The target is a putative phage metallopeptidase domain-containing protein from Katanobacteria, perhaps one domain of it. The binder is a 64-residue minibinder. Structures and outcomes alike are computed, not measured: each effect on binding is a call made from how a structure prediction model scores the interface.

Target sequence: MEFREDEKTLERVRYILKKVDMPYIKAEGLFCVKSRGSRGRAIARIYSFPRVWQLALKLTPKYVIEVISERFDKLARSDMDRVLIHELMHIPKTFSGSLVPHKCFGKRKICAKTVEVIYQEFVKNDEK

Starting binder sequence: SEEDEREIEELADELEEAMEKAGYGKRPAAILVVAKKIVVSKAPSAEEAKEMLRKLIKAVRKLQ

The predicted pose of the binder on its target:
């Protein structure tokens, strides 16, 4: 598997953040990478930067969004934005370095319906 | 310099090996790309970048 910095996707993520209600997400704490050679169905993934390294380097929490080139690059722009919003929804309001699961207390916190609500907010604000 | 860039890359490879030994699975390279970017952006010199990478390596090895 190969991984590279993905500055273009990061720029898109930062643009989306200007248009959705996620003020707790610190843009300087976000990174994007692009991968090739992944197995499975995933289009993107999100990681927390390891806490041991945050402590070693005295860093605030960081998050990494990976987009899988073979599946992500084929998407229409609107679907790319939905995928990126999905990953951003894993970032907790505390920006603590933890990750919000898809389900919490039996309720779906991150699913197509909840992503679409935020996506429509983005579209509405992007038209202005 | 090219020599500094090569030495930084060698430390990054050593870090990747330490991550794999510590059980970070098949995805340590994604995190490594970010670690390298953070180190390069925060370090005021190549020597500080190398020292930061050595700290990361040491930290990962202590978890084993």
């Amino acid at each position: 598997m190969e991984f590279r910095e993905d500055e273009k996707t990061l720029e898109r993520v930062r643009y989306i953040l200007k248009k959705v209600d996620m003020p707790y997400i610190k843009a300087e704490g976000l990174f994007c990478v692009k991968s090739r050679g992944s197995r499975g169905r995933a289009i993107a993934r999100i990681y927390s930067f390891p806490r041991v390294w945050q402590l070693a380097l005295k860093l605030t929490p960081k998050y990494v969004i990976e987009v899988i080139s073979e599946r992500f690059d084929k998407l229409a722009r609107s679907d790319m934005d939905r995928v990126l919003i999905h990953e951003l929804m894993h970032i907790p309001k505390t920006f603590s370095g933890s990750l919000v699961p898809h389900k919490c207390f039996g309720k779906r916190k991150i699913c197509a319906k909840t992503v679409e609500v935020i996506y429509q907010e983005f579209v509405k604000n992007d038209e202005k | 310099s090219e020599e500094d860039e090569r030495e930084i890359e060698e430390l990054a490879d050593e870090l990747e090996e330490a991550m794999e030994k510590a059980g970070y699975g098949k995805r340590p390279a994604a995190i490594l790309v970010v670690a390298k970017k953070i180190v390069v952006s925060k370090a005021p010199s190549a020597e500080e970048a190398k020292e930061m990478l050595r700290k990361l390596i040491k930290a990962v090895r202590k978890l084993q």

The binder is modelled as three helices. Helix 2 lies along the centre of the site, where its Ile31, Val34, Ala35 and Ile38 meet a greasy patch formed by the target's Phe31, Phe49, Pro50, Trp53, Leu59 and Val64. Val33 and Lys37 reach the target's strand residues, including Phe3 and Glu5, and Lys37 pairs its positive charge with Glu5. Helix 1 places Leu15 and Met19 on the target's Trp53, while helix 3 uses Met52, Lys55, Leu56, Ala59, Val60 and Leu63 around Val52, Trp53 and Leu57. In the loop before helix 2, Tyr24 rests on the target's Pro50, and Arg27 forms a salt bridge with Glu66 but sits close to the like-charged Arg45. This design is the first parent.

What happens when the binder takes R27F/V34F/A35M? Arg27 touches the target's Met1, Phe3 and Tyr47, hydrogen-bonds to Ser38 and pairs with Glu66; Val34 lies against Phe31, Phe49 and Val64; Ala35 meets Phe49 and Trp53. The predicted effect is negative, so the parent is unchanged. Phe27 moves to the target's Pro50 and Trp53, Phe34 keeps its old contacts and adds Glu5, Cys32 and Val33, and Met35 keeps its pair. Elsewhere, binder Leu56 loses its backbone hydrogen bond to Trp53. Perhaps the added bulk disturbs the fit of helix 2, though the trial cannot say which mutation matters.

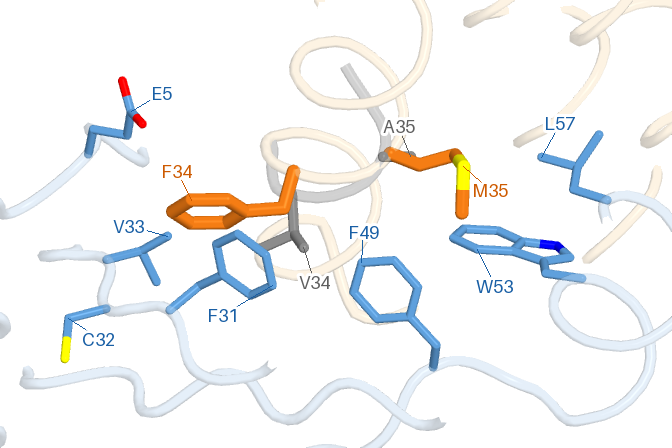
Close-up of V34F and A35M, with the old side chains gray, the new ones orange and the target's residues, including Phe31, Phe49 and Trp53, blue. The close-ups each come from a single predicted structure, whose polar contacts are dashed; the text counts only contacts that most of the models share.

Suppose only the loop charge is reversed, with R27E. Does losing the arginine's salt bridge to the target's Glu66 hurt? The predicted effect is neutral, and the parent stays. Glu27 keeps only the contact with the target's Tyr47. One plausible reading is a trade: the salt bridge goes, but so does the repulsion between Arg27 and the target's Arg45.

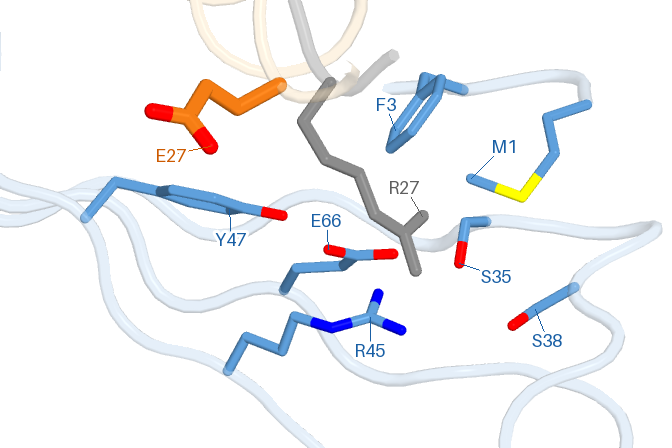
Close-up of R27E, with the target's Phe3, Ser38, Arg45, Tyr47 and Glu66 among the residues drawn.

Lys42, on helix 2, lies against the target's Leu59. Would an aromatic ring do better there, as in K42F? The predicted effect is strongly negative, and the mutation is dropped. The model no longer settles on a dependable placement for the complex, so there are no new contacts to read and the cause stays open.

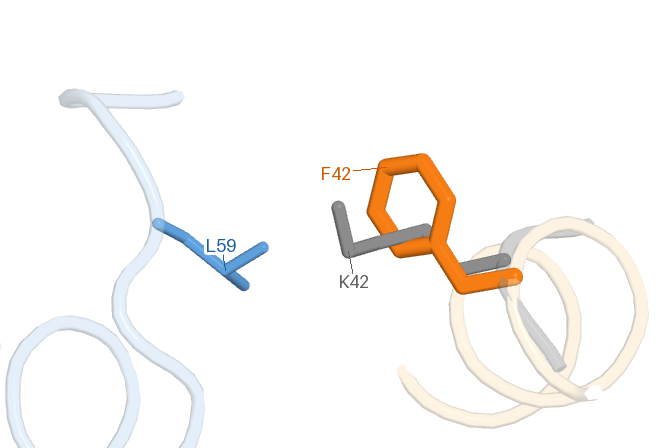
Close-up of K42F beside the target's Leu59.

Ile31 sits mid-interface against the target's Tyr47, Phe49, Pro50 and Trp53. What does I31L do, given that the two side chains have the same atoms in a different arrangement? The predicted effect is positive, and I31L joins the parent. Leu31 keeps Tyr47, Pro50 and Trp53 but gives up Phe49, and the neighbouring Ala35 loses Phe49 too. With fewer contacts overall, a tally does not explain the gain; leucine's shape may simply suit this spot better.

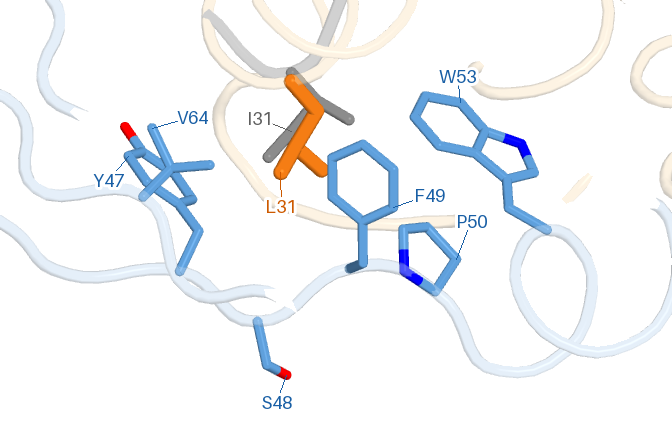
Close-up of I31L, with the target's Tyr47, Phe49, Pro50 and Trp53 among the residues drawn.

Can the interface tolerate smaller or more polar side chains, as in V33A/V34T/L63E? In the parent, Val33 touches the target's Phe3, Glu5 and Val33, Val34 touches Phe31, Phe49 and Val64, and Leu63 touches Val52. The predicted effect is negative, and all three are discarded. Ala33 has no lasting contact with the target, whereas Thr34 and Glu63 keep theirs. Tyr24 gains a hydrogen bond to the target's Trp53, but Leu15 lets go of that residue. Alanine's small size may leave a gap at 33, though the three changes are not separated.

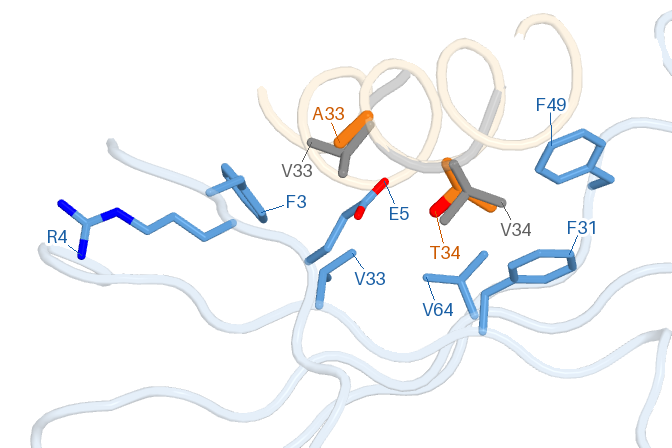
Close-up of V33A and V34T, with the target's Phe3, Glu5, Phe31, Phe49 and Val64 among the residues drawn.

Lys26, in the loop, has no lasting contact with the target. Is it therefore free to become glycine, K26G? The predicted effect is negative, and the parent keeps its lysine. Gly26 makes no lasting contact either. Around it, Ala35 regains the target's Phe49 and Val60 regains Trp53, while Ala30 loses Tyr47. These shifts do not account for the result.

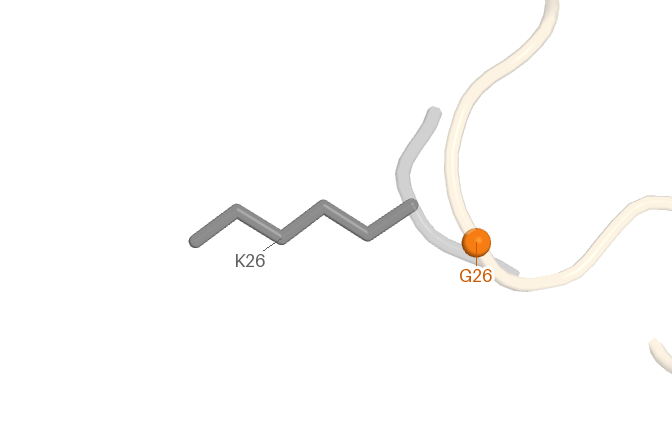
Close-up of K26G, where no target residue is close enough to be drawn.

Now take Y24I/V34N. Tyr24 rests on the target's Pro50, and Val34 faces Phe31, Phe49 and Val64. How does the pair fare? The predicted effect is strongly negative, and neither is kept. No reliable placement emerges, so no new contacts can be described. Asparagine's polar group is a poor match for such greasy neighbours, which may contribute, but Y24I could matter as well.

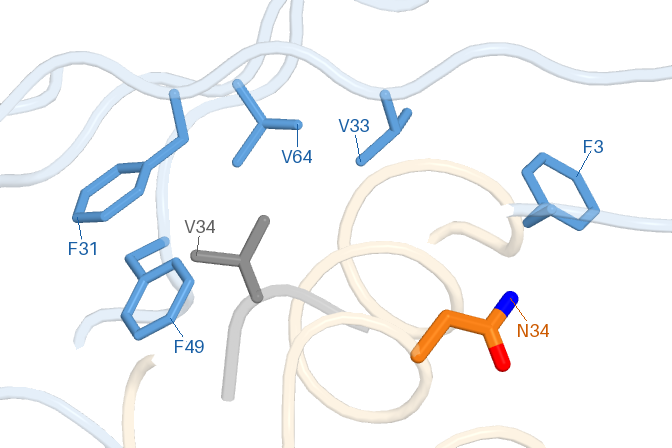
Close-up of V34N, laid onto the earlier design's pose, near the target's Phe31, Phe49 and Val64.

What of A30N/L32M, where Ala30 touches the target's Phe3 and Tyr47 and Leu32 touches Trp53? The predicted effect is negative, and the parent stands. Yet Asn30 and Met32 touch the same target residues as before; the only listed loss is Leu31's contact with Tyr47. That is too little to explain the drop with confidence.

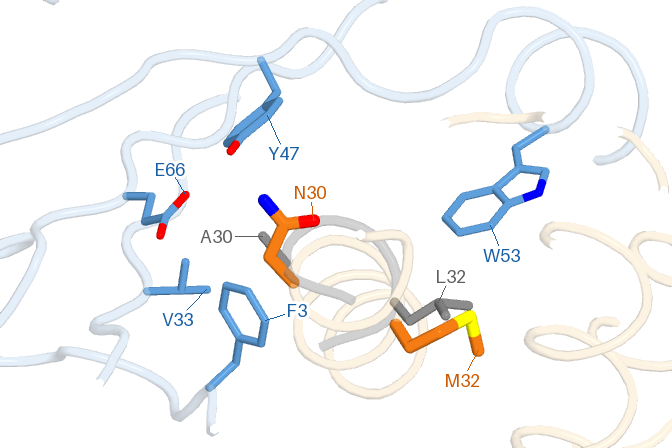
Close-up of A30N and L32M, with the target's Phe3, Tyr47 and Trp53 among the residues drawn.

Would more grease on helix 2 and less length on helix 3 help, through V34L/K42I/K55A? Val34 contacts the target's Phe31, Phe49 and Val64, Lys42 contacts Leu59, and Lys55 contacts Leu57. The predicted effect is strongly negative, and the parent is retained. The model finds no trustworthy arrangement, leaving neither contacts to compare nor a way to apportion blame.

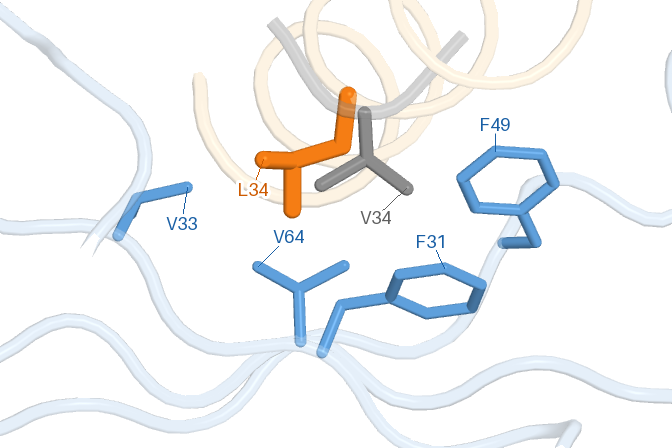
Close-up of V34L, laid onto the earlier design's pose, near the target's Phe31, Val33, Phe49 and Val64.

L31I/V34L/L63W returns position 31 to isoleucine, enlarges 34 and puts a large aromatic at 63. The parent's Leu31 touches the target's Tyr47, Pro50 and Trp53, Val34 its usual trio, and Leu63 Val52. Is the combination tolerated? Again the predicted effect is strongly negative, and nothing is carried forward. The pose is too uncertain to interpret, but added size at 34 and 63 may be hard to accommodate.

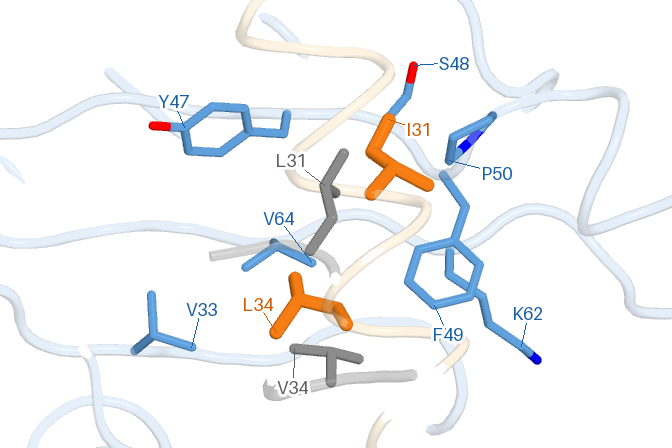
Close-up of L31I and V34L, laid onto the earlier design's pose, with the target's Tyr47, Phe49, Pro50 and Val64 among the residues drawn.

K26G comes back, this time with a partner: K26G/L32V. Lys26 has no lasting target contact, and Leu32 touches the target's Trp53. Does the company change the answer? The predicted effect is positive, and both mutations enter the parent. Gly26 now grazes the target's Tyr47, and Val32 keeps only a marginal touch on Trp53, while Ala35 gains Phe49 and Val60 gains Trp53. As K26G alone is predicted to be unfavorable, the pairing matters, but L32V is never tested by itself. The smaller Val32 may let neighbours sit closer.

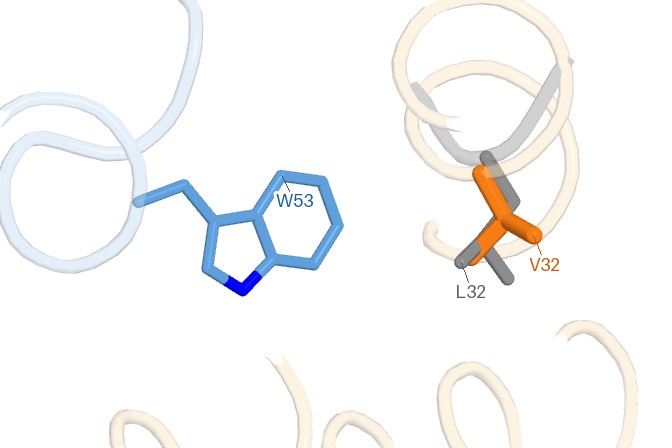
Close-up of L32V beside the target's Trp53.

Next, L15I/R27W/V34L. Leu15 lies on the target's Trp53, Arg27 touches Met1, Phe3 and Tyr47 close to Arg45, and Val34 meets Phe31, Phe49 and Val64. Can all three change at once? The predicted effect is strongly negative, and the parent is untouched. There is no dependable pose from which to draw contacts, and the cause cannot be assigned to one mutation.

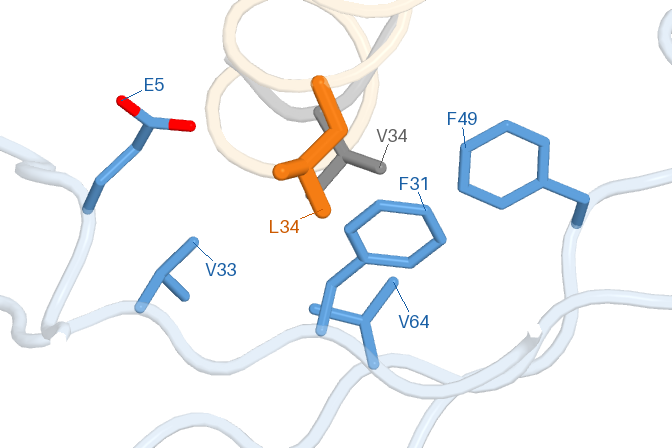
Close-up of V34L, with the target's Glu5, Phe31, Val33, Phe49 and Val64.

What if the loop charge is reversed again, alongside two other changes, in R27E/A29G/K58R? Arg27 still sits near the target's Arg45, Ala29 touches Phe3, and Lys58 has no lasting contact. The predicted effect is positive, and all three are carried forward. Glu27 holds the target's Phe3 and Tyr47, Gly29 only brushes Phe3, Arg58 remains without contact, and Ile38 gains Leu59. Removing the like charges near Arg45 may help, but the credit belongs to the set.

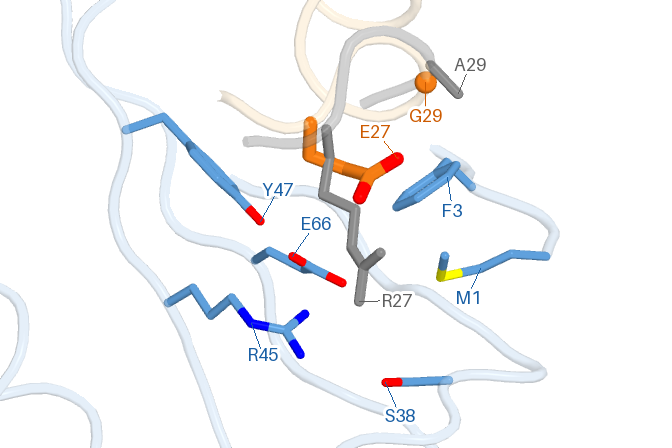
Close-up of R27E and A29G, with the target's Phe3, Arg45, Tyr47 and Glu66 among the residues drawn.

Consider Y24M/V40L/V60T. Tyr24 touches the target's Pro50, Val40 touches nothing lasting, and Val60 lies against Trp53. Is this an improvement? The predicted effect is positive, and the trio joins the parent. Met24 keeps Pro50, Leu40 still has no target contact, and Thr60 hydrogen-bonds to Trp53. That new polar contact may contribute, though no mutation is isolated.

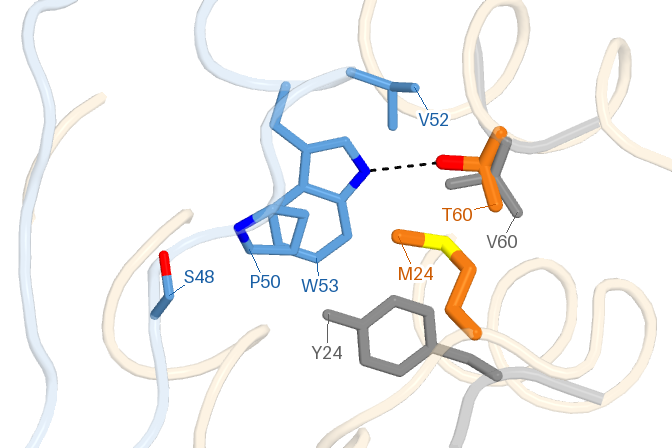
Close-up of Y24M and V60T, with the target's Ser48, Pro50, Val52 and Trp53.

Can the same region take charge and an aromatic ring, as M24E/L31F/T60K? Met24 touches the target's Pro50, Leu31 touches Tyr47, Pro50, Trp53 and Val64, and Thr60 hydrogen-bonds to Trp53. The predicted effect is strongly negative, and the parent holds. Glu24 loses Pro50, Phe31 adds Phe49, and Lys60 lies on Val52 and Trp53. Lys37 also loses its salt bridge with the target's Glu5. A charged side chain is a weak substitute for methionine beside proline, which may be part of the story.

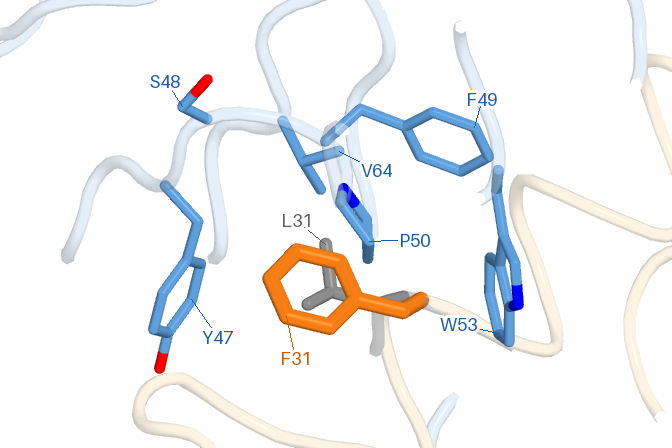
Close-up of L31F, with the target's Tyr47, Phe49, Pro50, Trp53 and Val64 among the residues drawn.

Val33 touches the target's Phe3, Glu5 and Val33. Does one more carbon, V33L, buy anything? The predicted effect is negligible, and valine stays. Leu33 adds the target's Arg4, but Lys37 loses its salt bridge with Glu7; the two may roughly cancel.

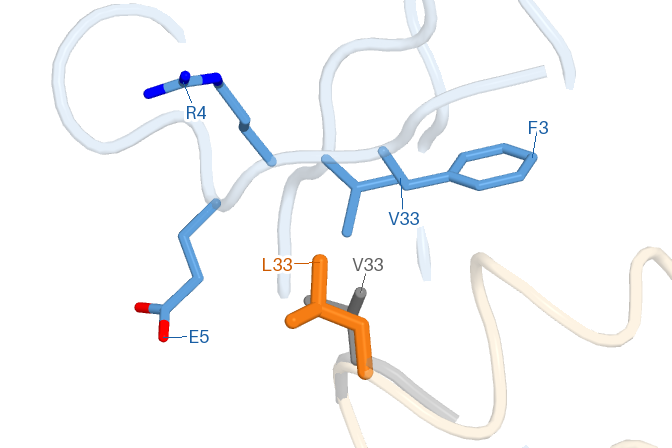
Close-up of V33L, with the target's Phe3, Arg4, Glu5 and Val33.

Finally, V34M tests position 34 by itself, where valine contacts the target's Phe31, Phe49 and Val64. Does a longer, flexible side chain fit? The predicted effect is negative, and valine remains. Met34 loses Phe49, and Leu31 loses Tyr47 and Val64. The longer chain probably fits less neatly between its neighbours.

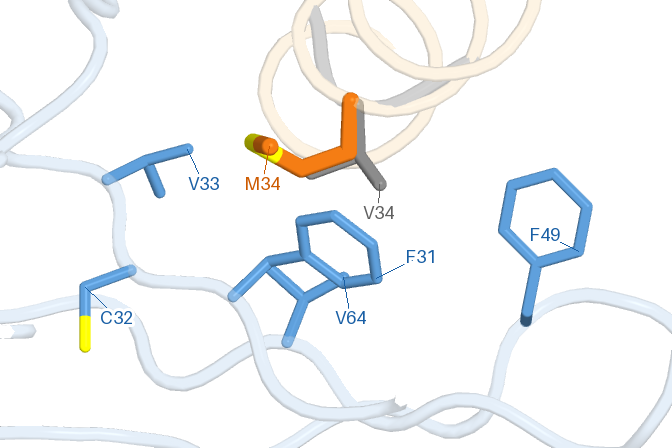
Close-up of V34M, with the target's Phe31, Cys32, Val33, Phe49 and Val64.

The best design is therefore the parent left by Y24M/V40L/V60T, which also carries I31L, K26G/L32V and R27E/A29G/K58R. Its predicted improvement over the start is large, and its modelled interface is confident.

Final binder sequence: SEEDEREIEELADELEEAMEKAGMGGEPGALVVVAKKIVLSKAPSAEEAKEMLRKLIRATRKLQ

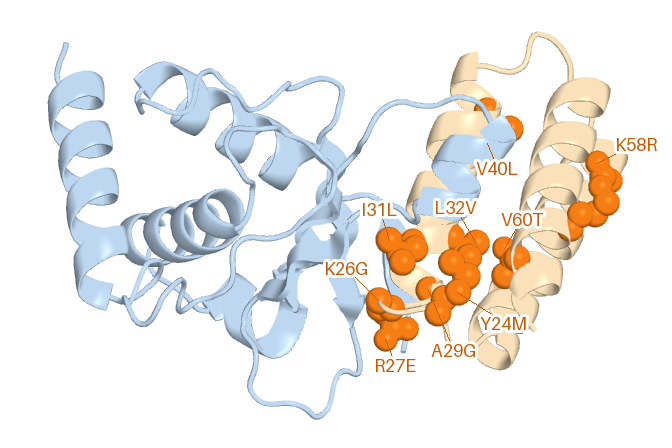
The whole final complex, with the target pale blue, the binder pale orange and the side chains that differ from the start shown as orange spheres.

What does this target want from a binder? The predictions favor a helix 2 with compact, greasy side chains at its centre. Position 34 is best left as valine against the target's Phe31, Phe49 and Val64: methionine is unfavorable alone, and phenylalanine, threonine, asparagine and leucine appear only in combinations that do worse. Position 31 favors leucine over isoleucine near Pro50 and Trp53; phenylalanine there is tried only within an unfavorable set. At 33, valine and leucine are about equal, while alanine loses its contact in a losing combination. Lysine suits position 42 beside Leu59, and phenylalanine should be avoided. Lys37, never varied, pairs with the target's acidic Glu5 and Glu7 and is sensible to keep.

In the loop, position 27 accepts glutamate near the target's Arg45, and methionine at 24 serves well on Pro50, though its benefit is not isolated. Glycine at 26 is favored only together with valine at 32. Around the target's Trp53, leucine at 15 and methionine at 19 provide greasy contact and threonine at 60 a hydrogen bond, while Met52, Leu56 and Leu63 cover Leu57, Trp53 and Val52. Above all, be wary of extra bulk or polarity at the centre of helix 2, and test mutations singly when the cause matters.